# Side-chain replacements in a nanobody against a Chloroflexota dehydrogenase

The target was a UDP-glucose/GDP-mannose dehydrogenase family protein from Chloroflexota.

Target sequence: MEINNIRRGMAVEQAKSLLGSEDLSGKVIGLLGLSFKPNTDDMRDAPSVTIANLLIKSGASVRAYDPIAMDEAANLLPDVKMVKSPYIMAEGCDLLMVITEWNEFRQLDLTRIKEAMNKPVLYDGRNIYDPDKMAEIGFNYRGVGRGYNGR

Starting nanobody (VHH, 125 residues): QVQLVESGGGSVQAGGSLRLSCVASGDTSRISAMGWFRQAPGKEREGVAALMRRAGITYYADSVKGRFTVSLDNAKNTVYLQMNSLKPEDTALYYCAAAKVPSDDWYDPSKYDYWGQGTQVTVSA

This is the structural model for those sequences.
């Protein structure tokens, strides 16, 4: 459990680094994925629960989209706003975080996502996107264990 | 701390047109969606049209599709409702509304944080 908590804490530290502040008050963060892994609604030991709660503790407003698990997750995360479309969820977000590697996310229209966001900043906790392509679209993009412009 | 002020209401004959305007002022940077609602005497407030501020996605009630158009001027923080081919059934008090958090349920008044005072639209037969 300690190693898993360290990794979940590291995702939150990456969010703070990308947003440039320890205090996330006034920031809107969207989570892409909630379930433990794709093709299930299983929330047992899901990183999204720890990550969302830590982000809220830091002052952020948190939204989420998951293709399957939102109903199950809502009972565990009453302070997270569940939105049924990733394109609607992205509206006005300061950061998107990929938590679960759903194949649907690989096929998102990332230009539409960027246009909806307040700032096109994305943390990819599952490394599902190509960093060079994300930079070409115009994202400030960071994957797990990868170095990019803007940290 | 957002104020919404509607204008453009009035009386028209059936088949006529009106354009409503709603100017948002204050801390509008956190507004994600804007919409129009209406309430006729003795009826529930109902959603008419809504728009996502950045993405530009629009929604319409079935009763107004093809007749009404919602649009936004981001530079002026103003949302418009162009109402064409008006019917007596469109008679209502029209309200502008704004939401901080976008919702799939654009028609649900409980999803909106700020409301204007309303502007009356009266359509005579």
């Amino acid at each position: 459990m300690e190693i898993n908590n360290i990794r979940r804490g590291m995702a939150v530290e990456q969010a703070k680094s990308l947003l440039g502040s320890e205090d996330l008050s006034g920031k809107v963060i969207g989570l892409l994925g909630l379930s433990f892994k794709p093709n299930t609604d299983d929330m047992r030991d899901a990183p999204s629960v720890t990550i969302a709660n830590l982000l809220i503790k830091s002052g952020a407003s948190v939204r989420a989209y998951d293709p399957i698990a939102m109903d199950e997750a809502a009972n565990l995360l009453p302070d997270v706003k569940m939105v049924k479309s990733p394109y609607i969820m992205a509206e006005g977000c300061d950061l998107l975080m990929v938590i679960t590697e759903w194949n649907e996310f690989r096929q998102l229209d990332l230009t539409r996502i960027k246009e909806a966001m307040n700032k096109p900043v994305l943390y990819d906790g599952r490394n599902i996107y190509d960093p060079d392509k994300m930079a070409e679209i115009g994202f400030n993009y960071r994957g797990v264990g990868r170095g990019y412009n803007g940290r | 701390q957002v104020q919404l002020v509607e204008s453009g209401g009035g009386s028209v004959q059936a088949g006529g047109s009106l354009r409503l305007s709603c100017v948002a002022s204050g801390d509008t940077s956190r507004i994600s969606a804007m919409g129009w609602f209406r309430q006729a005497p003795g009826k529930e407030r109902e959603g008419v049209a809504a728009l996502m501020r950045r993405a530009g996605i629009t929604y319409y009630a079935d009763s107004v599709k093809g007749r009404f158009t919602v649009s936004l001027d981001n530079a002026k923080n103003t949302v418009y409702l162009q109402m064409n081919s008006l019917k007596p059934e469109d008679t209502a008090l029209y309200y502008c509304a704004a939401a901080k958090v976008p919702s799939d349920d654009w028609y649900d008044p409980s999803k909106y944080d700020y409301w204007g005072q309303g502007t009356q639209v009266t359509v005579s037969a």

The target site combined helical residues (Y87, I88, R112, A116), strand residues (V28, R63) and loops carrying K81, V83, K84, E91, D94 and N118. Numbering is sequential along each chain rather than by an antibody scheme. All structures and binding outcomes were computed, not measured.

Initially, binder R54 and A55 in CDR2 made backbone hydrogen bonds to target E91. In CDR3, V101 lay against target K81, P102 against target R63, I88 and E91, and D104 against target V83 and K84.

## 1. M52V+P102R

Under M52V+P102R, predicted affinity moved downward. Binder M52 had grazed target I88 and E91, which P102 also contacted, and the variant could not be placed reliably. An arginine beside target R63 may have been repelled, but neither replacement was tested alone. The starting nanobody remained the working design.

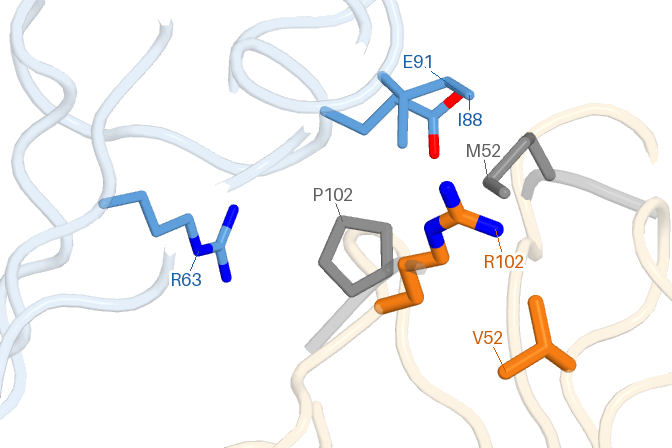
M52V+P102R near target R63, I88 and E91, with old side chains gray, new ones orange and target residues blue. Only one of the repeated predictions is pictured each time, with dashes for its possible hydrogen bonds; a bond that most other predictions lack is treated as absent in the text.

## 2. S103D

The computed verdict on S103D was greatly improved binding. Serine had only brushed target I88, whereas aspartate formed a salt bridge with target K81, the likely source of the gain. Binder M52 also settled against target I88 and E91, although binder K111 came near the like-charged target K81. This variant became the working design.

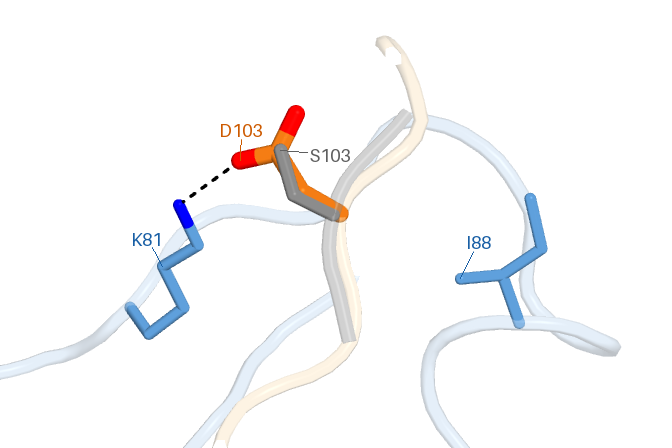
S103D with target K81 and I88.

## 3. A55P+D104N

What A55P+D104N produced was much weaker predicted binding. Binder A55 had made a backbone hydrogen bond to target E91, and D104 had bonded to the backbone of target K84 and S85. No dependable complex emerged, and the pair was dropped. Proline lacks a backbone NH and asparagine replaces an acceptor with a donor, so either could have disturbed these bonds.

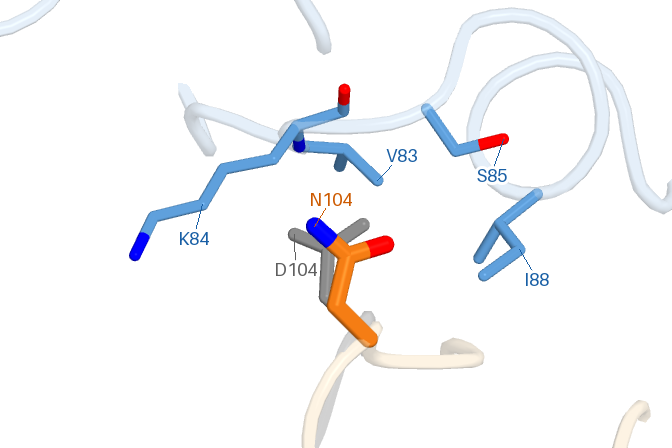
D104N overlaid on the earlier pose, with target V83, K84, S85 and I88.

## 4. R54Q+D103P

Under R54Q+D103P, modelled affinity fell sharply. Binder R54 had rested against target E91, A116 and N118, hydrogen-bonding to the last, while D103 had paired with target K81. The variant had no trustworthy placement and was discarded. Loss of either the arginine's reach or the aspartate's charge could have been responsible.

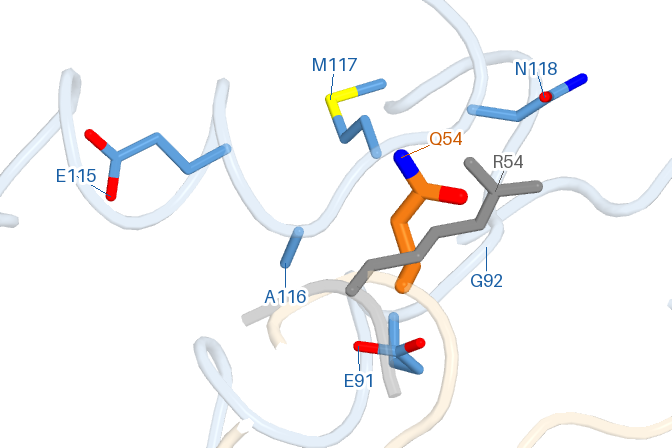
R54Q with target E91, G92, A116 and N118.

## 5. A33V+M52Y+A55L+I57L

The predicted verdict on A33V+M52Y+A55L+I57L was improved binding. Binder L55 kept alanine's backbone bond to target E91 and contact with A116, adding packing against target Y87, I88 and E91. Binder Y52 retained target I88 but lost E91. As before, position 33 had no stable contact and position 57 only skimmed target R112.

Elsewhere, binder R30 gained a salt bridge to target D94 and a hydrogen bond to the backbone of target G92. Fuller hydrophobic coverage by leucine plausibly helped, although its share was not isolated. All four replacements were carried forward.

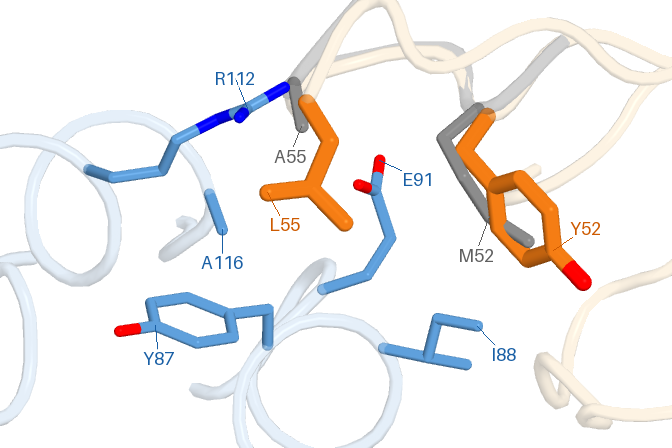
M52Y+A55L with target Y87, I88, E91, R112 and A116.

## 6. R30Y+Y52R+L55I+Y59W

What R30Y+Y52R+L55I+Y59W yielded was far weaker modelled binding. The variant lacked a credible pose and was set aside. It removed the charge paired with target D94, put a charge where tyrosine had met target I88, changed the branching at binder position 55 and enlarged a residue that had scarcely reached target I88. Any of these may have contributed.

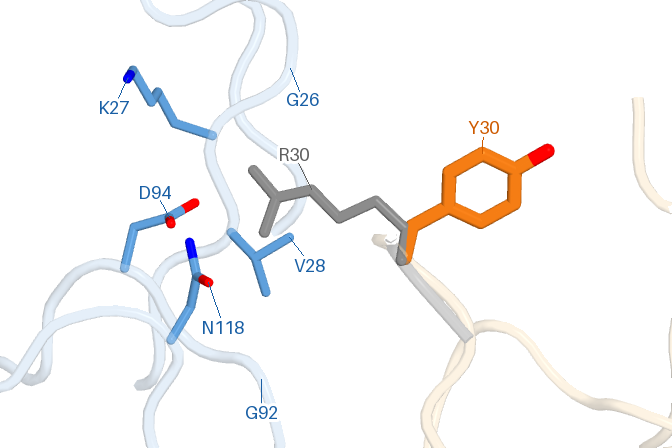
R30Y overlaid on the earlier pose, with target G26, G92 and D94.

## 7. S32T+D104S

Under S32T+D104S, predicted affinity dropped steeply. Binder S104 still bonded to the backbone of target K84 and S85 but no longer reached V83, and binder L55 lost target I88. New packing of binder T32 on target E91 and a salt bridge from binder D105 to target K84 apparently did not compensate. The working design stood.

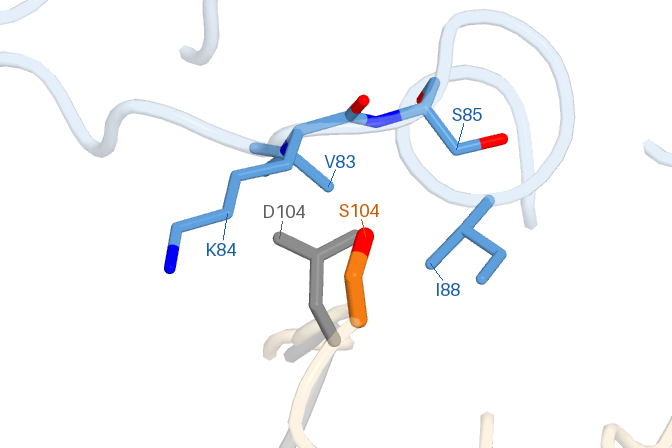
D104S with target V83, K84, S85 and I88.

## 8. V33A+Y52M+L55A+D103S

The computed verdict on V33A+Y52M+L55A+D103S was greatly reduced binding. These returns to starting residues removed both the leucine covering target Y87 and I88 and the aspartate paired with target K81, probable contributors to the loss. No reliable pose was found, and the reversions were not kept.

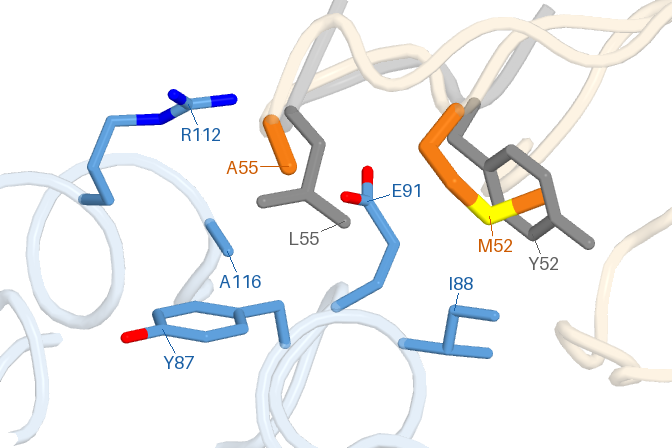
Y52M+L55A with target Y87, I88, E91, R112 and A116.

## 9. Y52M+L55A+D103S+Y107D

What Y52M+L55A+D103S+Y107D gave was much weaker predicted binding. Binder M52 regained target E91, but A55 fell short of target Y87 and I88, and S103 lost the salt bridge to target K81. Binder R30 also lost its bond to target G92, while position 107 made no stable contact either way. The result was consistent with a need for the lost packing and charge pairing, and the variant was rejected.

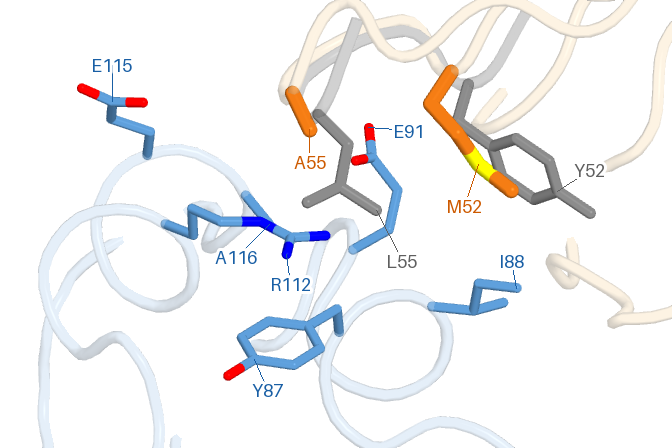
Y52M+L55A with target Y87, I88, E91, E115 and A116.

## 10. R53Y+R54L+L55K+P102Y

Under R53Y+R54L+L55K+P102Y, expected affinity moved far downward. Binder residues 53 to 55 had each made a backbone hydrogen bond to target E91, and P102 had nestled among target R63, I88 and E91. The variant could not be positioned with confidence and was dropped. A lysine on the hydrophobic patch, a bulky ring in place of proline or the lost arginine bond to target N118 may each have hurt.

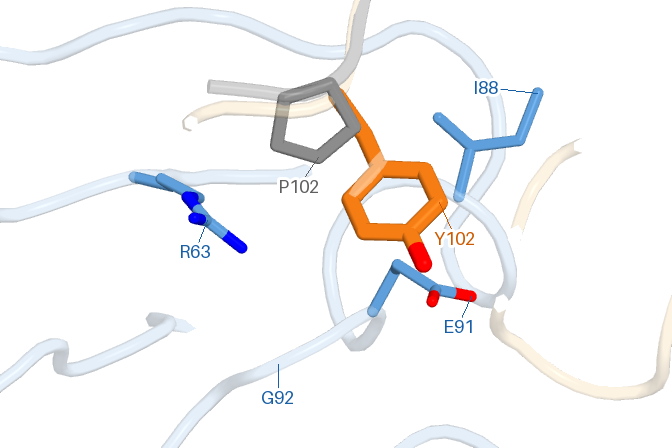
P102Y overlaid on the earlier pose, with target R63, I88, E91 and G92.

## 11. P102G+D104T

The modelled verdict on P102G+D104T was sharply reduced binding. Glycine traded proline's packing for a backbone bond to target R63. Threonine touched target K84 and I88 but lost V83 and the bonds to the target backbone. Binder R54 also left target N118, although S32, Y52 and L57 of the binder gained packing. A more flexible, less anchored CDR3 was a possible explanation, and neither replacement was retained.

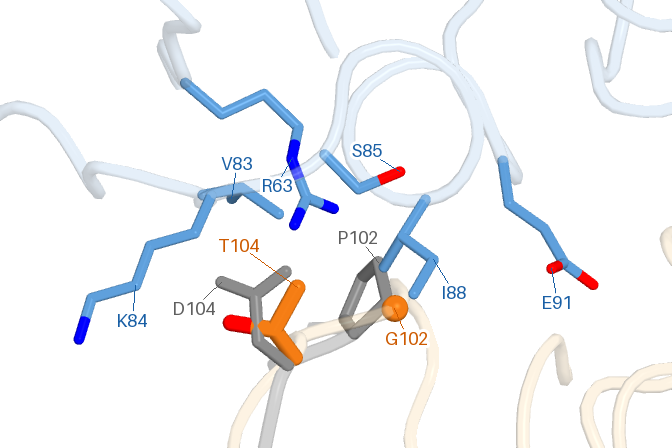
P102G+D104T with target R63, V83, K84, S85, I88 and E91.

## 12. R30G+S32N+Y52F+L55R

What R30G+S32N+Y52F+L55R produced was far weaker computed binding. No convincing pose emerged, and the working design was unchanged. Glycine removed the partner of target D94, and arginine brought a charge to the hydrophobic patch near target R112. Both may have been costly, but their effects could not be separated from those at binder positions 32 and 52.

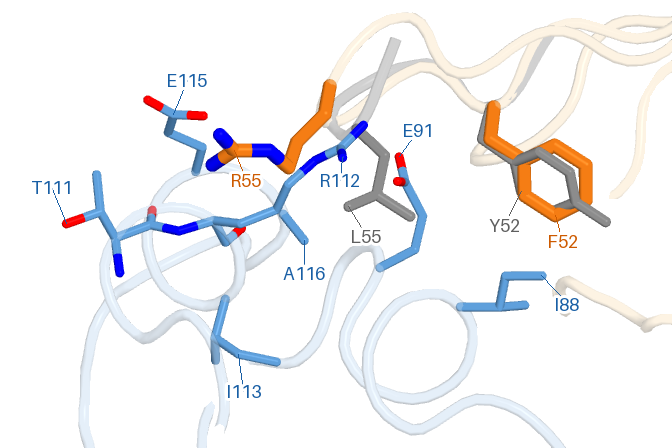
Y52F+L55R overlaid on the earlier pose, with target I88, E91, R112 and A116.

## 13. K100R+W106L

Under K100R+W106L, predicted affinity moved upward. Binder position 100 still only grazed target R63, and position 106 had no persistent contact before or after. Binder R54 gained packing on target G92, while R30 lost its bond to that residue and binder L55 lost packing on target E91. These contacts did not explain the gain. Both replacements joined the working design.

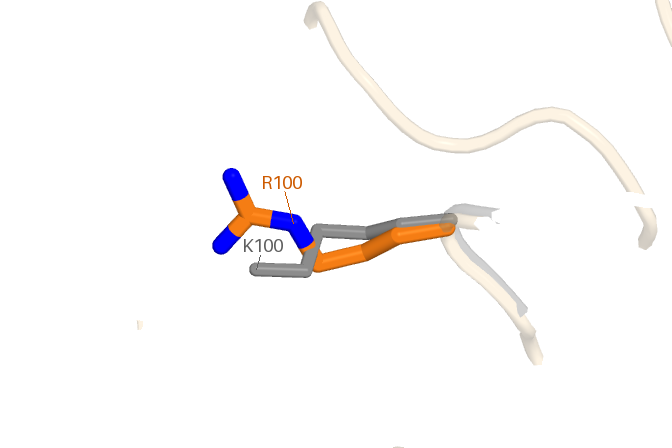
K100R, with no target residue near enough to be drawn.

## 14. V101P

The predicted verdict on V101P was greatly reduced binding. Valine had lain against target K81, whereas proline met target V28 and made a backbone bond to target R63. Binder P102 exchanged packing on R63 for a backbone bond, R53 lost its bond to target E91 and R54 left target G92, although binder Y52 and L55 gained packing on target E91. Proline's constrained backbone probably reshaped the loop and shifted the interface. Valine was kept.

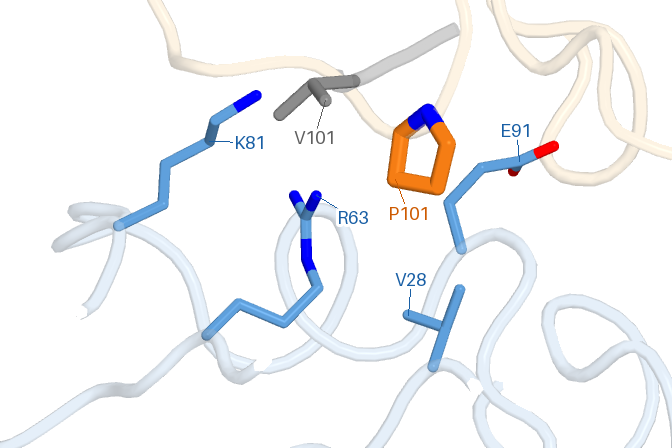
V101P with target V28, R63, K81 and E91.

## 15. Y52L+L55G+L57I+D104S

What Y52L+L55G+L57I+D104S gave was much weaker modelled binding. Binder L52 still met target I88, and I57 gained target Y87 and R112. However, binder G55 kept only its backbone bond to target E91, and S104 again lost target V83. Binder R30 and P102 also lost target D94 and E91, respectively. These losses seemingly outweighed the new packing, and the variant was not adopted.

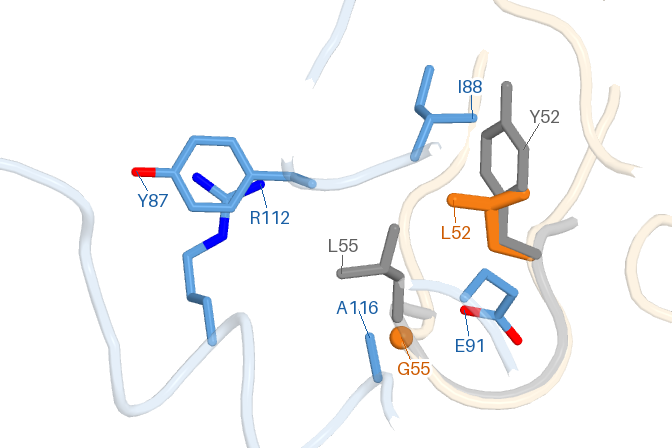
Y52L+L55G with target Y87, I88, E91, R112 and A116.

## The resulting design and the target's preferences

The best design was variant 13, carrying A33V+M52Y+A55L+I57L+K100R+S103D+W106L. It was predicted to bind far better than the starting nanobody, and its interface was modelled with confidence.

Final sequence: QVQLVESGGGSVQAGGSLRLSCVASGDTSRISVMGWFRQAPGKEREGVAALYRRLGLTYYADSVKGRFTVSLDNAKNTVYLQMNSLKPEDTALYYCAAARVPDDDLYDPSKYDYWGQGTQVTVSA

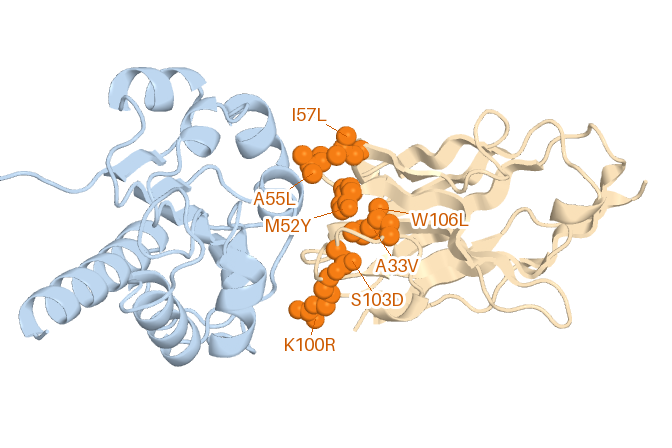
The whole final complex, with the target pale blue, the binder pale orange and side chains that differ from the start as orange spheres.

In CDR3, the predictions favored aspartate at 103 opposite target K81, the only gain traced to a single replacement. They also favored valine over proline at 101, proline at 102 against target R63 and E91, and aspartate at 104 to reach target V83 and the K84 backbone.

In CDR2, they favored backbone bonds from positions 53 to 55 to target E91, arginine at 54 reaching target N118, tyrosine at 52 on target I88, and a hydrophobic leucine at 55 across target Y87, I88 and A116. In CDR1, R30 supplied a positive partner for target D94. Except at 101 and 103, these preferences were inferred from grouped replacements.

The predictions disfavored proline at 101, along with variants that shrank or charged position 55, replaced P102, or removed the charges at binder positions 30, 54, 103 or 104, even when new contacts formed elsewhere.